Binding a single-stranded DNA-binding protein from Megasphaera with a nanobody

A leucine on a helix, a few residues along from a pair of aspartates, marks this site on a single-stranded DNA-binding protein from Megasphaera. A loop follows the helix, and a strand runs nearby. Every structure and binding effect here is a computer prediction, with nothing measured.

Target sequence, possibly one domain of the protein: MNLCFISGNLGDDPRNSMTTNGQSVTRFSLASKKKYIDSNGETKEITNWHRIIAWNSLADDATLLSKGDYVEVKGAESTHSYEKDGEKKYITEIVAASITVPLGYFRNKQER

Starting nanobody, numbered sequentially rather than by an antibody scheme: EVQLVESGGGLVQAGGSLRLSCVASGITVEDARLAWYRQPPGNERDWVATIVEDRLHYADSVKGRFTVSRDNAKNTLYLQMNSLEPEDTATYYCWDYDNRIWGQGTLVTVSS

In silico complex, binder last:
């Protein structure tokens, strides 16, 4: 089983391109935050960055998003390799199966 | 029948400005979820900007130089392009997210 559930805020506006075969692809970064209490009793925060990739109709829909938008992504982790300067490199992305904007986010945005 | 018709392309010197138009029929631009894309010669089509309701967001390469607007009386979407550079040379397309319709495109050539 390969399931990822990530929620957080977009780090930049999505980047979309269309392949020569007409397949749409969109990439964006998603920042998830984890709070903890340090040895001094102070609340601290760690930010984890996730690379999200969406294909086809979901890719087109993802261009509706903007930097700072809060989303929930369900998908699968995918790691692939490429070669740079003669060395093998790895990149891990989350291939989105769905991207959801929670109802609470809509209320907060409209209140502004 | 939904149609999008782009116009306003042409030859312009670097540093110049152009305004592109996307005239819609079969939809109401005020309510539509629309985008501008561009395809440089010999390259893949790239996302430029999206307008949904009151939200506007732009590709990094055009931020601060390009502006999207609507004229609801003319049922027209505009792309104002300022400080044009040779890398902005492309065929520009308007896109309707809901109907999955492209216009035919309008060519912009920026000479140095």

The leucine is target L64, and the nanobody's R33, T50, V52 and Y97 all rest against it. Each mutant is built on and compared with the baseline, the best design so far. Swaps are always in the nanobody.

R55→F + Y97→L gives much lower predicted affinity. In CDR2, R55 hydrogen-bonds to target S66 and forms a salt bridge with target D69, while Y97 in CDR3 hydrogen-bonds to target T63. Neither replacement can make these bonds, and no reliable binding pose emerges.

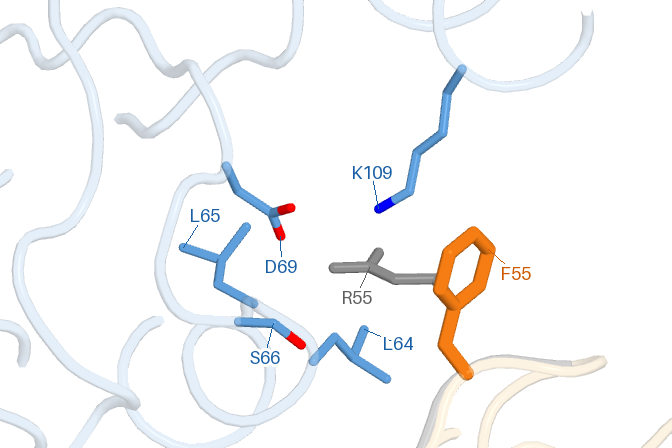
R55→F overlaid on the baseline pose near target S66 and D69, with the old side chain gray, the new one orange and target residues blue. The close-ups each come from a single predicted structure, whose polar contacts are dashed; a bond that most other predictions lack is treated as absent in the text.

With R55→K + Y97→N, predicted binding is far weaker. Lysine keeps the charge but has less reach, and asparagine lacks the ring that lies against target D60 and L64. Without a dependable pose, either could be responsible.

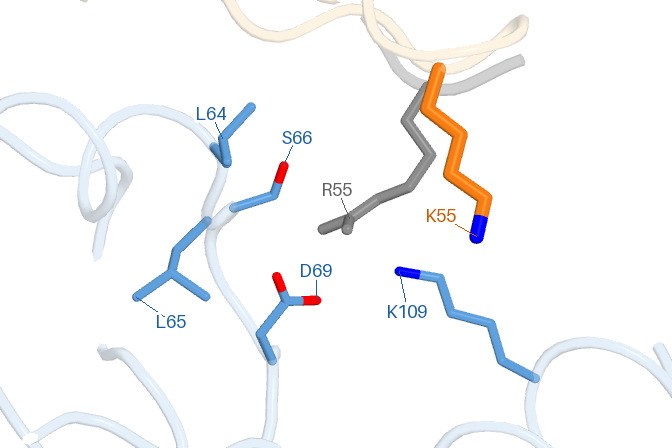
R55→K overlaid on the baseline pose near target S66 and D69.

H57→M + R100→V lowers predicted affinity sharply. H57 in CDR2 hydrogen-bonds to the backbone of target T63 and L65, and R100 in CDR3 pairs with target D61. Two nonpolar side chains cannot replace those interactions, which may be why the pose becomes uncertain.

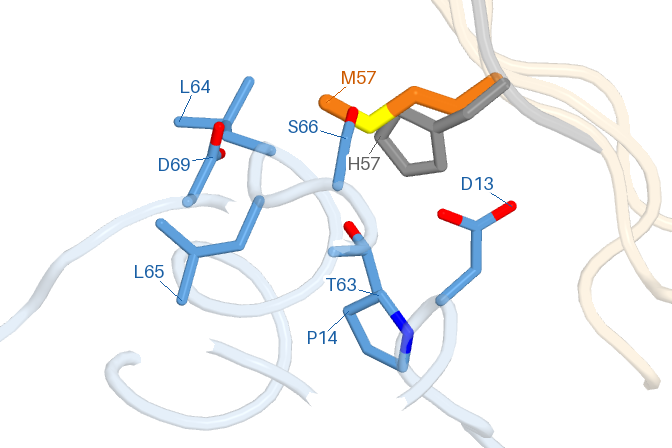
H57→M overlaid on the baseline pose near target T63 and L65.

Predicted binding is much weaker for W95→Y + Y97→N + R100→Q. W95 has no steady target contact, but the other swaps remove CDR3's ring on the helix and its charge opposite target D61. The mutant cannot be placed with confidence.

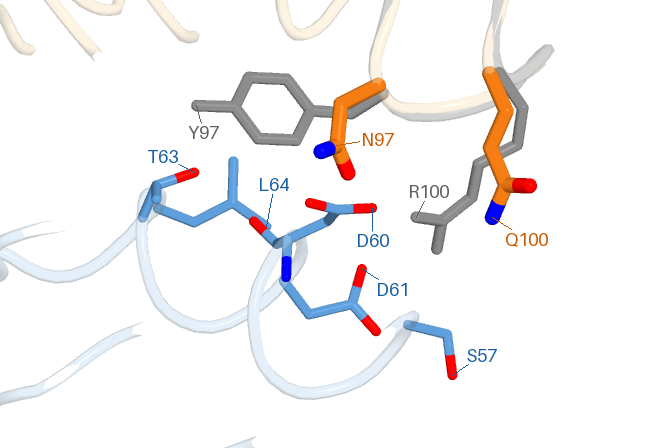
Y97→N + R100→Q overlaid on the baseline pose near target D60, D61 and L64.

R55→Q + H57→Q + Y58→M leaves predicted affinity about the same, so the baseline stands. The pose shifts, both glutamines hydrogen-bond to the backbone of target L64, and Q57 also bonds to target S66. Position 58 stays out of contact. The salt bridges to target D69 and R15 go, while framework Y37 and E44 find the target strand at S17, perhaps in compensation.

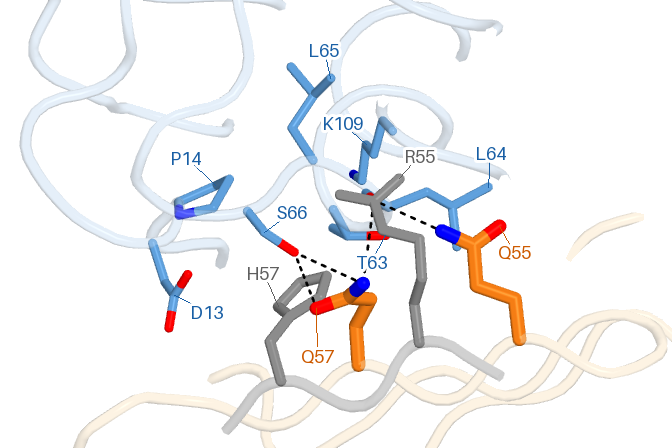
H57→Q + R55→Q near target L64 and S66.

For T50→V + R55→M + Y97→F, predicted affinity is far lower, with no trustworthy pose. T50 in CDR2 hydrogen-bonds to the backbone of target T63, and valine keeps its shape without the hydroxyl. The other swaps also remove polar groups, so the cause cannot be singled out.

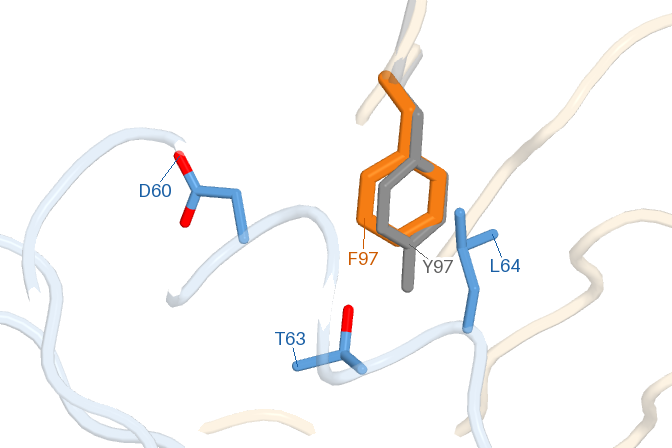
Y97→F overlaid on the baseline pose near target D60, T63 and L64.

T50→P + R100→Y makes predicted binding much weaker and leaves the pose unresolved. Proline cannot bond to target T63 and may distort the nanobody's strand, while tyrosine cannot form the salt bridge to target D61.

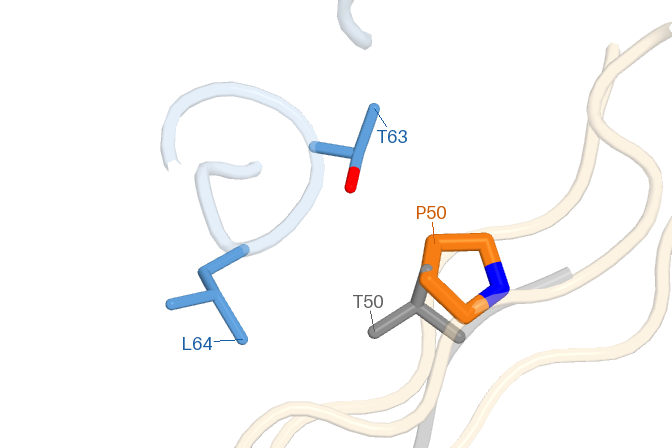
T50→P overlaid on the baseline pose near target T63 and L64.

R33→F + H57→N gives higher predicted affinity and becomes the baseline. N57 keeps both backbone bonds to target T63 and L65 with a smaller side chain, and packs against target L64. In CDR1, R33 lay on that leucine, whereas F33 only grazes target D60 and D61.

The pose shifts, bringing framework Y37 onto target S17 and M18 and giving W47 a backbone-to-backbone bond with target N16. Y97 lets go of target T63 and L64, and the salt bridge to target R15 is lost. The gain may come from this new seating, though neither swap is tested alone.

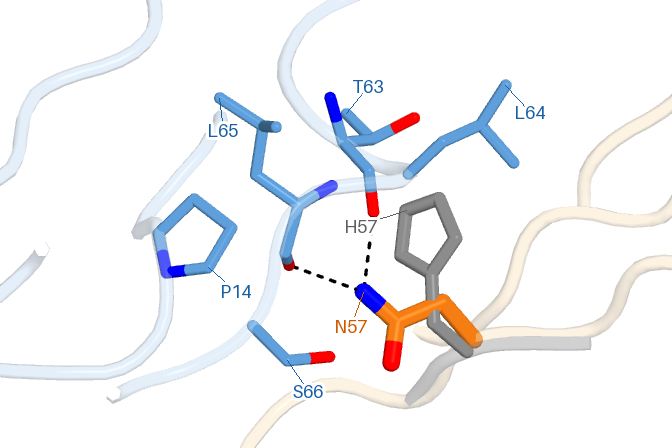
H57→N near target T63, L64 and L65, with the old binder overlaid on the new pose.

F33→Q + R55→E + N57→S brings far lower predicted affinity and no convincing pose. Serine may be too short to bond to both target T63 and L65. Glutamate replaces an arginine now resting on target L64, adding negative charge beside an acidic surface.

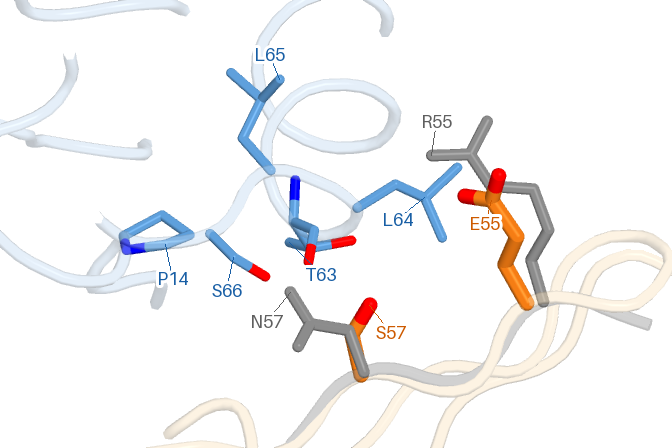
N57→S + R55→E overlaid on the baseline pose near target T63, L64 and L65.

Predicted binding is far weaker with R55→K + N57→Y. Lysine is a mild change, but tyrosine puts a bulky ring where a compact amide meets the target backbone. That is the likelier problem, though there is no firm pose to check.

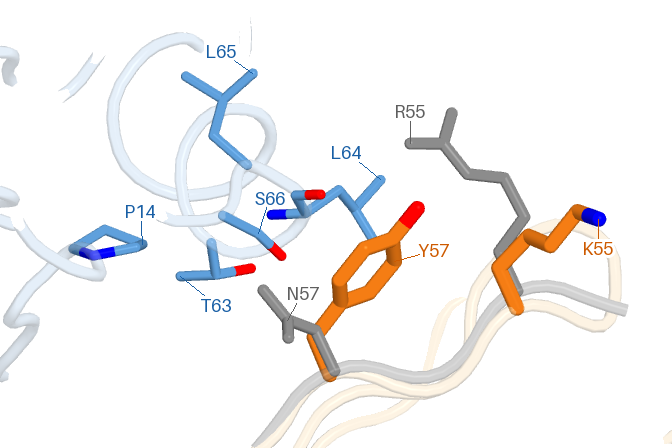
N57→Y + R55→K overlaid on the baseline pose near target T63, L64 and L65.

With F33→L + T50→I + Y97→K, predicted affinity is much lower. Isoleucine gives up the hydrogen bond from T50 to target T63, and two rings near target D60 disappear. The pose is too uncertain to separate these effects.

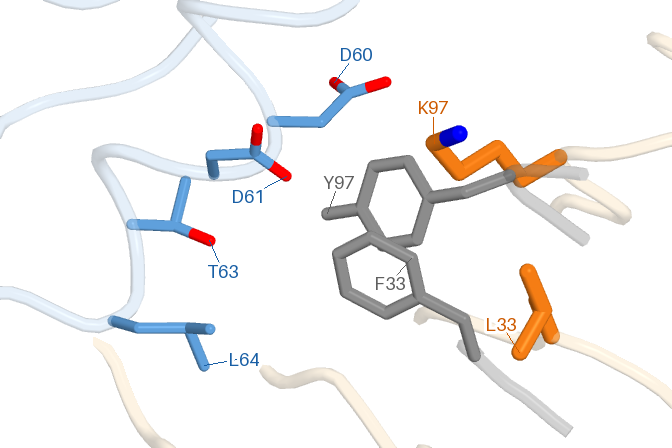
Y97→K + F33→L near target D60 and D61.

T28→D + N57→F yields much weaker predicted binding, with no settled pose. T28 in CDR1 makes no lasting contact, so suspicion falls on phenylalanine, whose ring cannot hydrogen-bond to target T63 or L65.

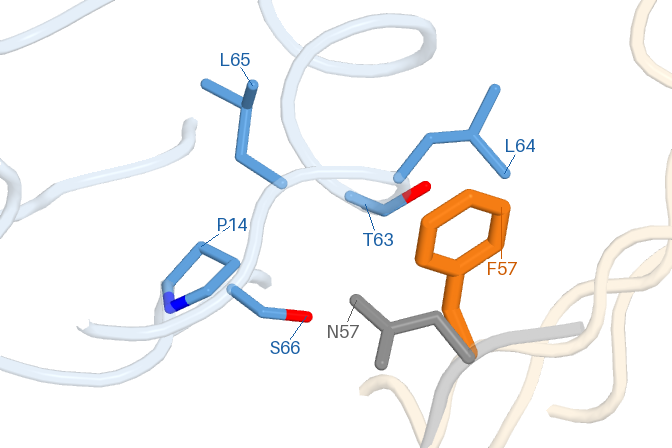
N57→F overlaid on the baseline pose near target T63 and L65.

Predicted affinity is far lower for T50→Y + W95→L, and the pose is unreliable. Tyrosine may be too large for threonine's place beside target T63 and L64. Leucine also shrinks the side chain that now packs against target M18.

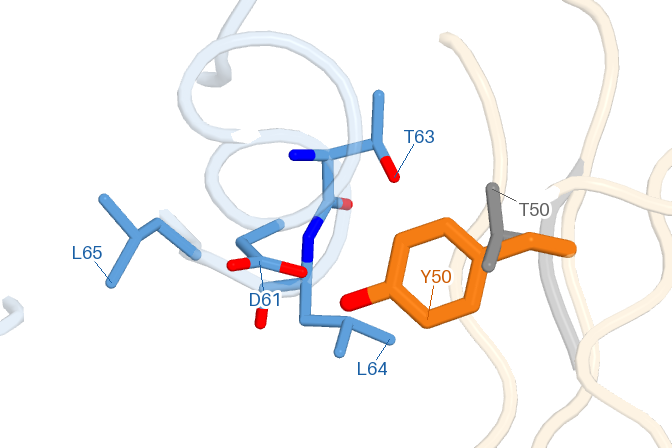
T50→Y overlaid on the baseline pose near target T63 and L64.

L56→T + Y97→F + D98→R makes predicted binding stronger, and all three swaps are carried forward. F97 lies against target D60 just as tyrosine did, and positions 56 and 98 have no steady contact before or after. These contacts do not explain the gain, although trading aspartate for arginine might suit the acidic helix from a distance.

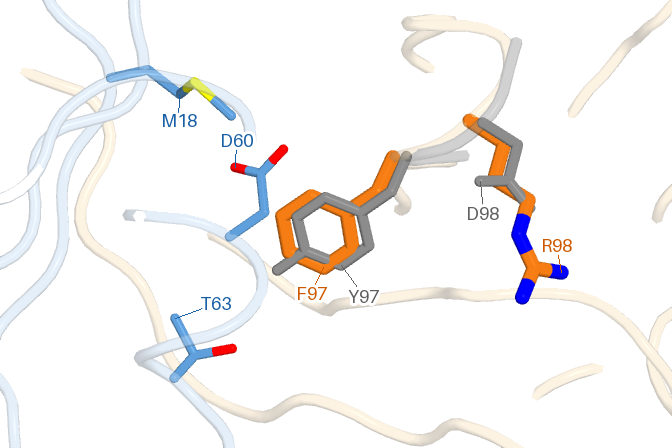
Y97→F + D98→R near target M18, D60 and T63.

D31→Y + N57→F lowers predicted affinity. Position 31 stays clear of the target. F57 still touches target L64 but loses asparagine's bonds to target T63, L65 and, in this baseline, S66. T50 also loses its bond, and V52 and R55 leave the leucine. New packing by F33 and E44 apparently cannot make up for this.

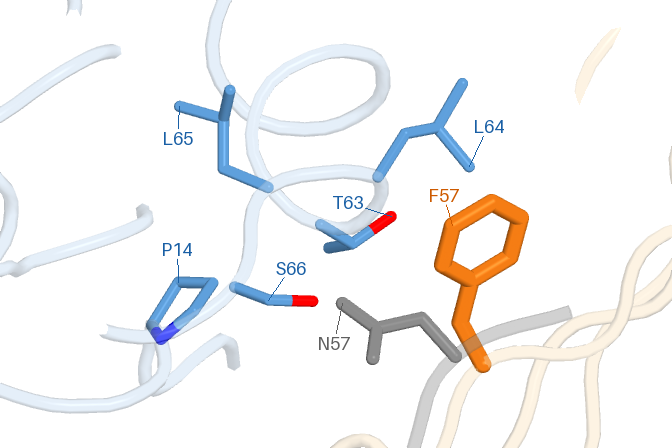
N57→F near target T63, L64, L65 and S66.

With N57→D + F97→G, predicted binding is much weaker and no credible pose remains. Aspartate has asparagine's shape but cannot donate hydrogen bonds to backbone carbonyls, and glycine removes the side chain lying on target D60.

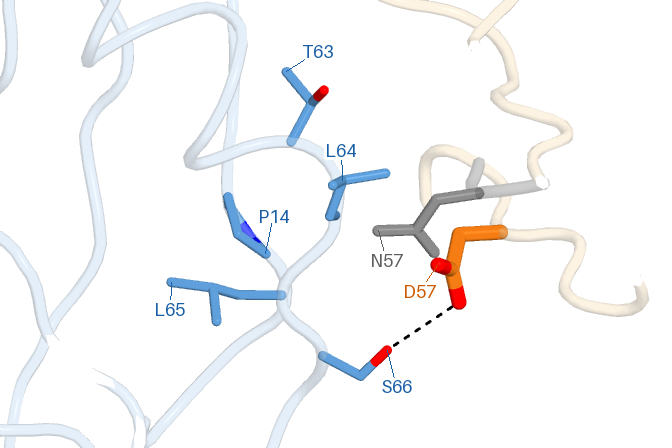
N57→D near target T63, L65 and S66.

V52→L + F97→K raises predicted affinity and becomes the baseline. L52 only brushes target L64, where valine packed. K97 keeps the contact with target D60 and adds a hydrogen bond to target S57 and a salt bridge to target D61. F33 and W95 also settle against these aspartates. Lysine is the likelier contributor, so its earlier poor showing may reflect the accompanying swaps or the different baseline.

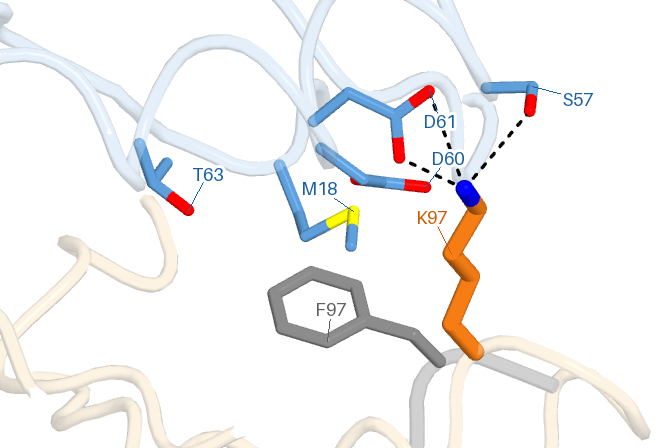
F97→K near target S57, D60 and D61.

This design is the best overall, with a confidently modelled interface and far higher predicted affinity than the start. It carries R33→F + V52→L + L56→T + H57→N + Y97→K + D98→R.

Final nanobody: EVQLVESGGGLVQAGGSLRLSCVASGITVEDAFLAWYRQPPGNERDWVATILEDRTNYADSVKGRFTVSRDNAKNTLYLQMNSLEPEDTATYYCWDKRNRIWGQGTLVTVSS

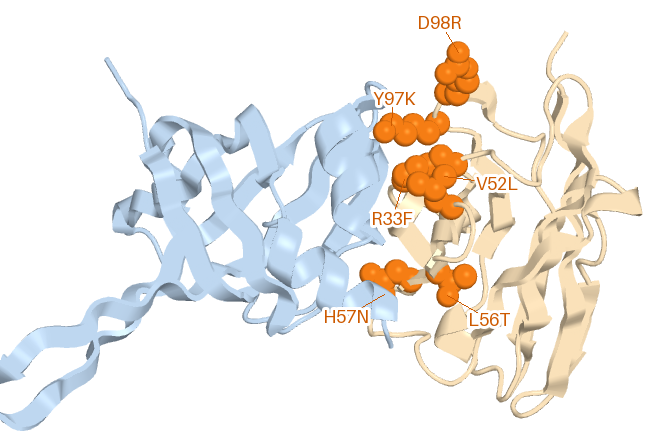
The final complex, with the target pale blue, the nanobody pale orange and side chains that differ from the start as orange spheres.

Where the target's helix ends, the predictions favor hydrogen-bond donors: asparagine at nanobody position 57 for the backbone of target T63 and L65, and threonine at 50 for T63. These two, with F33 and R55, also cover target L64. Opposite the acidic pair they favor long, positive side chains, with K97 meeting target D61 and R100 meeting target D60. Along the target strand from N16 to T19, the nanobody's Y37, E44, R45, W47, W95 and W102 supply hydrogen bonds and largely aromatic packing. Nanobody K63 pairs with target D13, although the nanobody's own D60 sits close to that like charge.

The predictions argue against replacing T50 or R100, and against nonpolar, six-membered aromatic, very short or acidic side chains at 57. Every mutant combines several swaps, so these preferences are inferences from the pattern as a whole.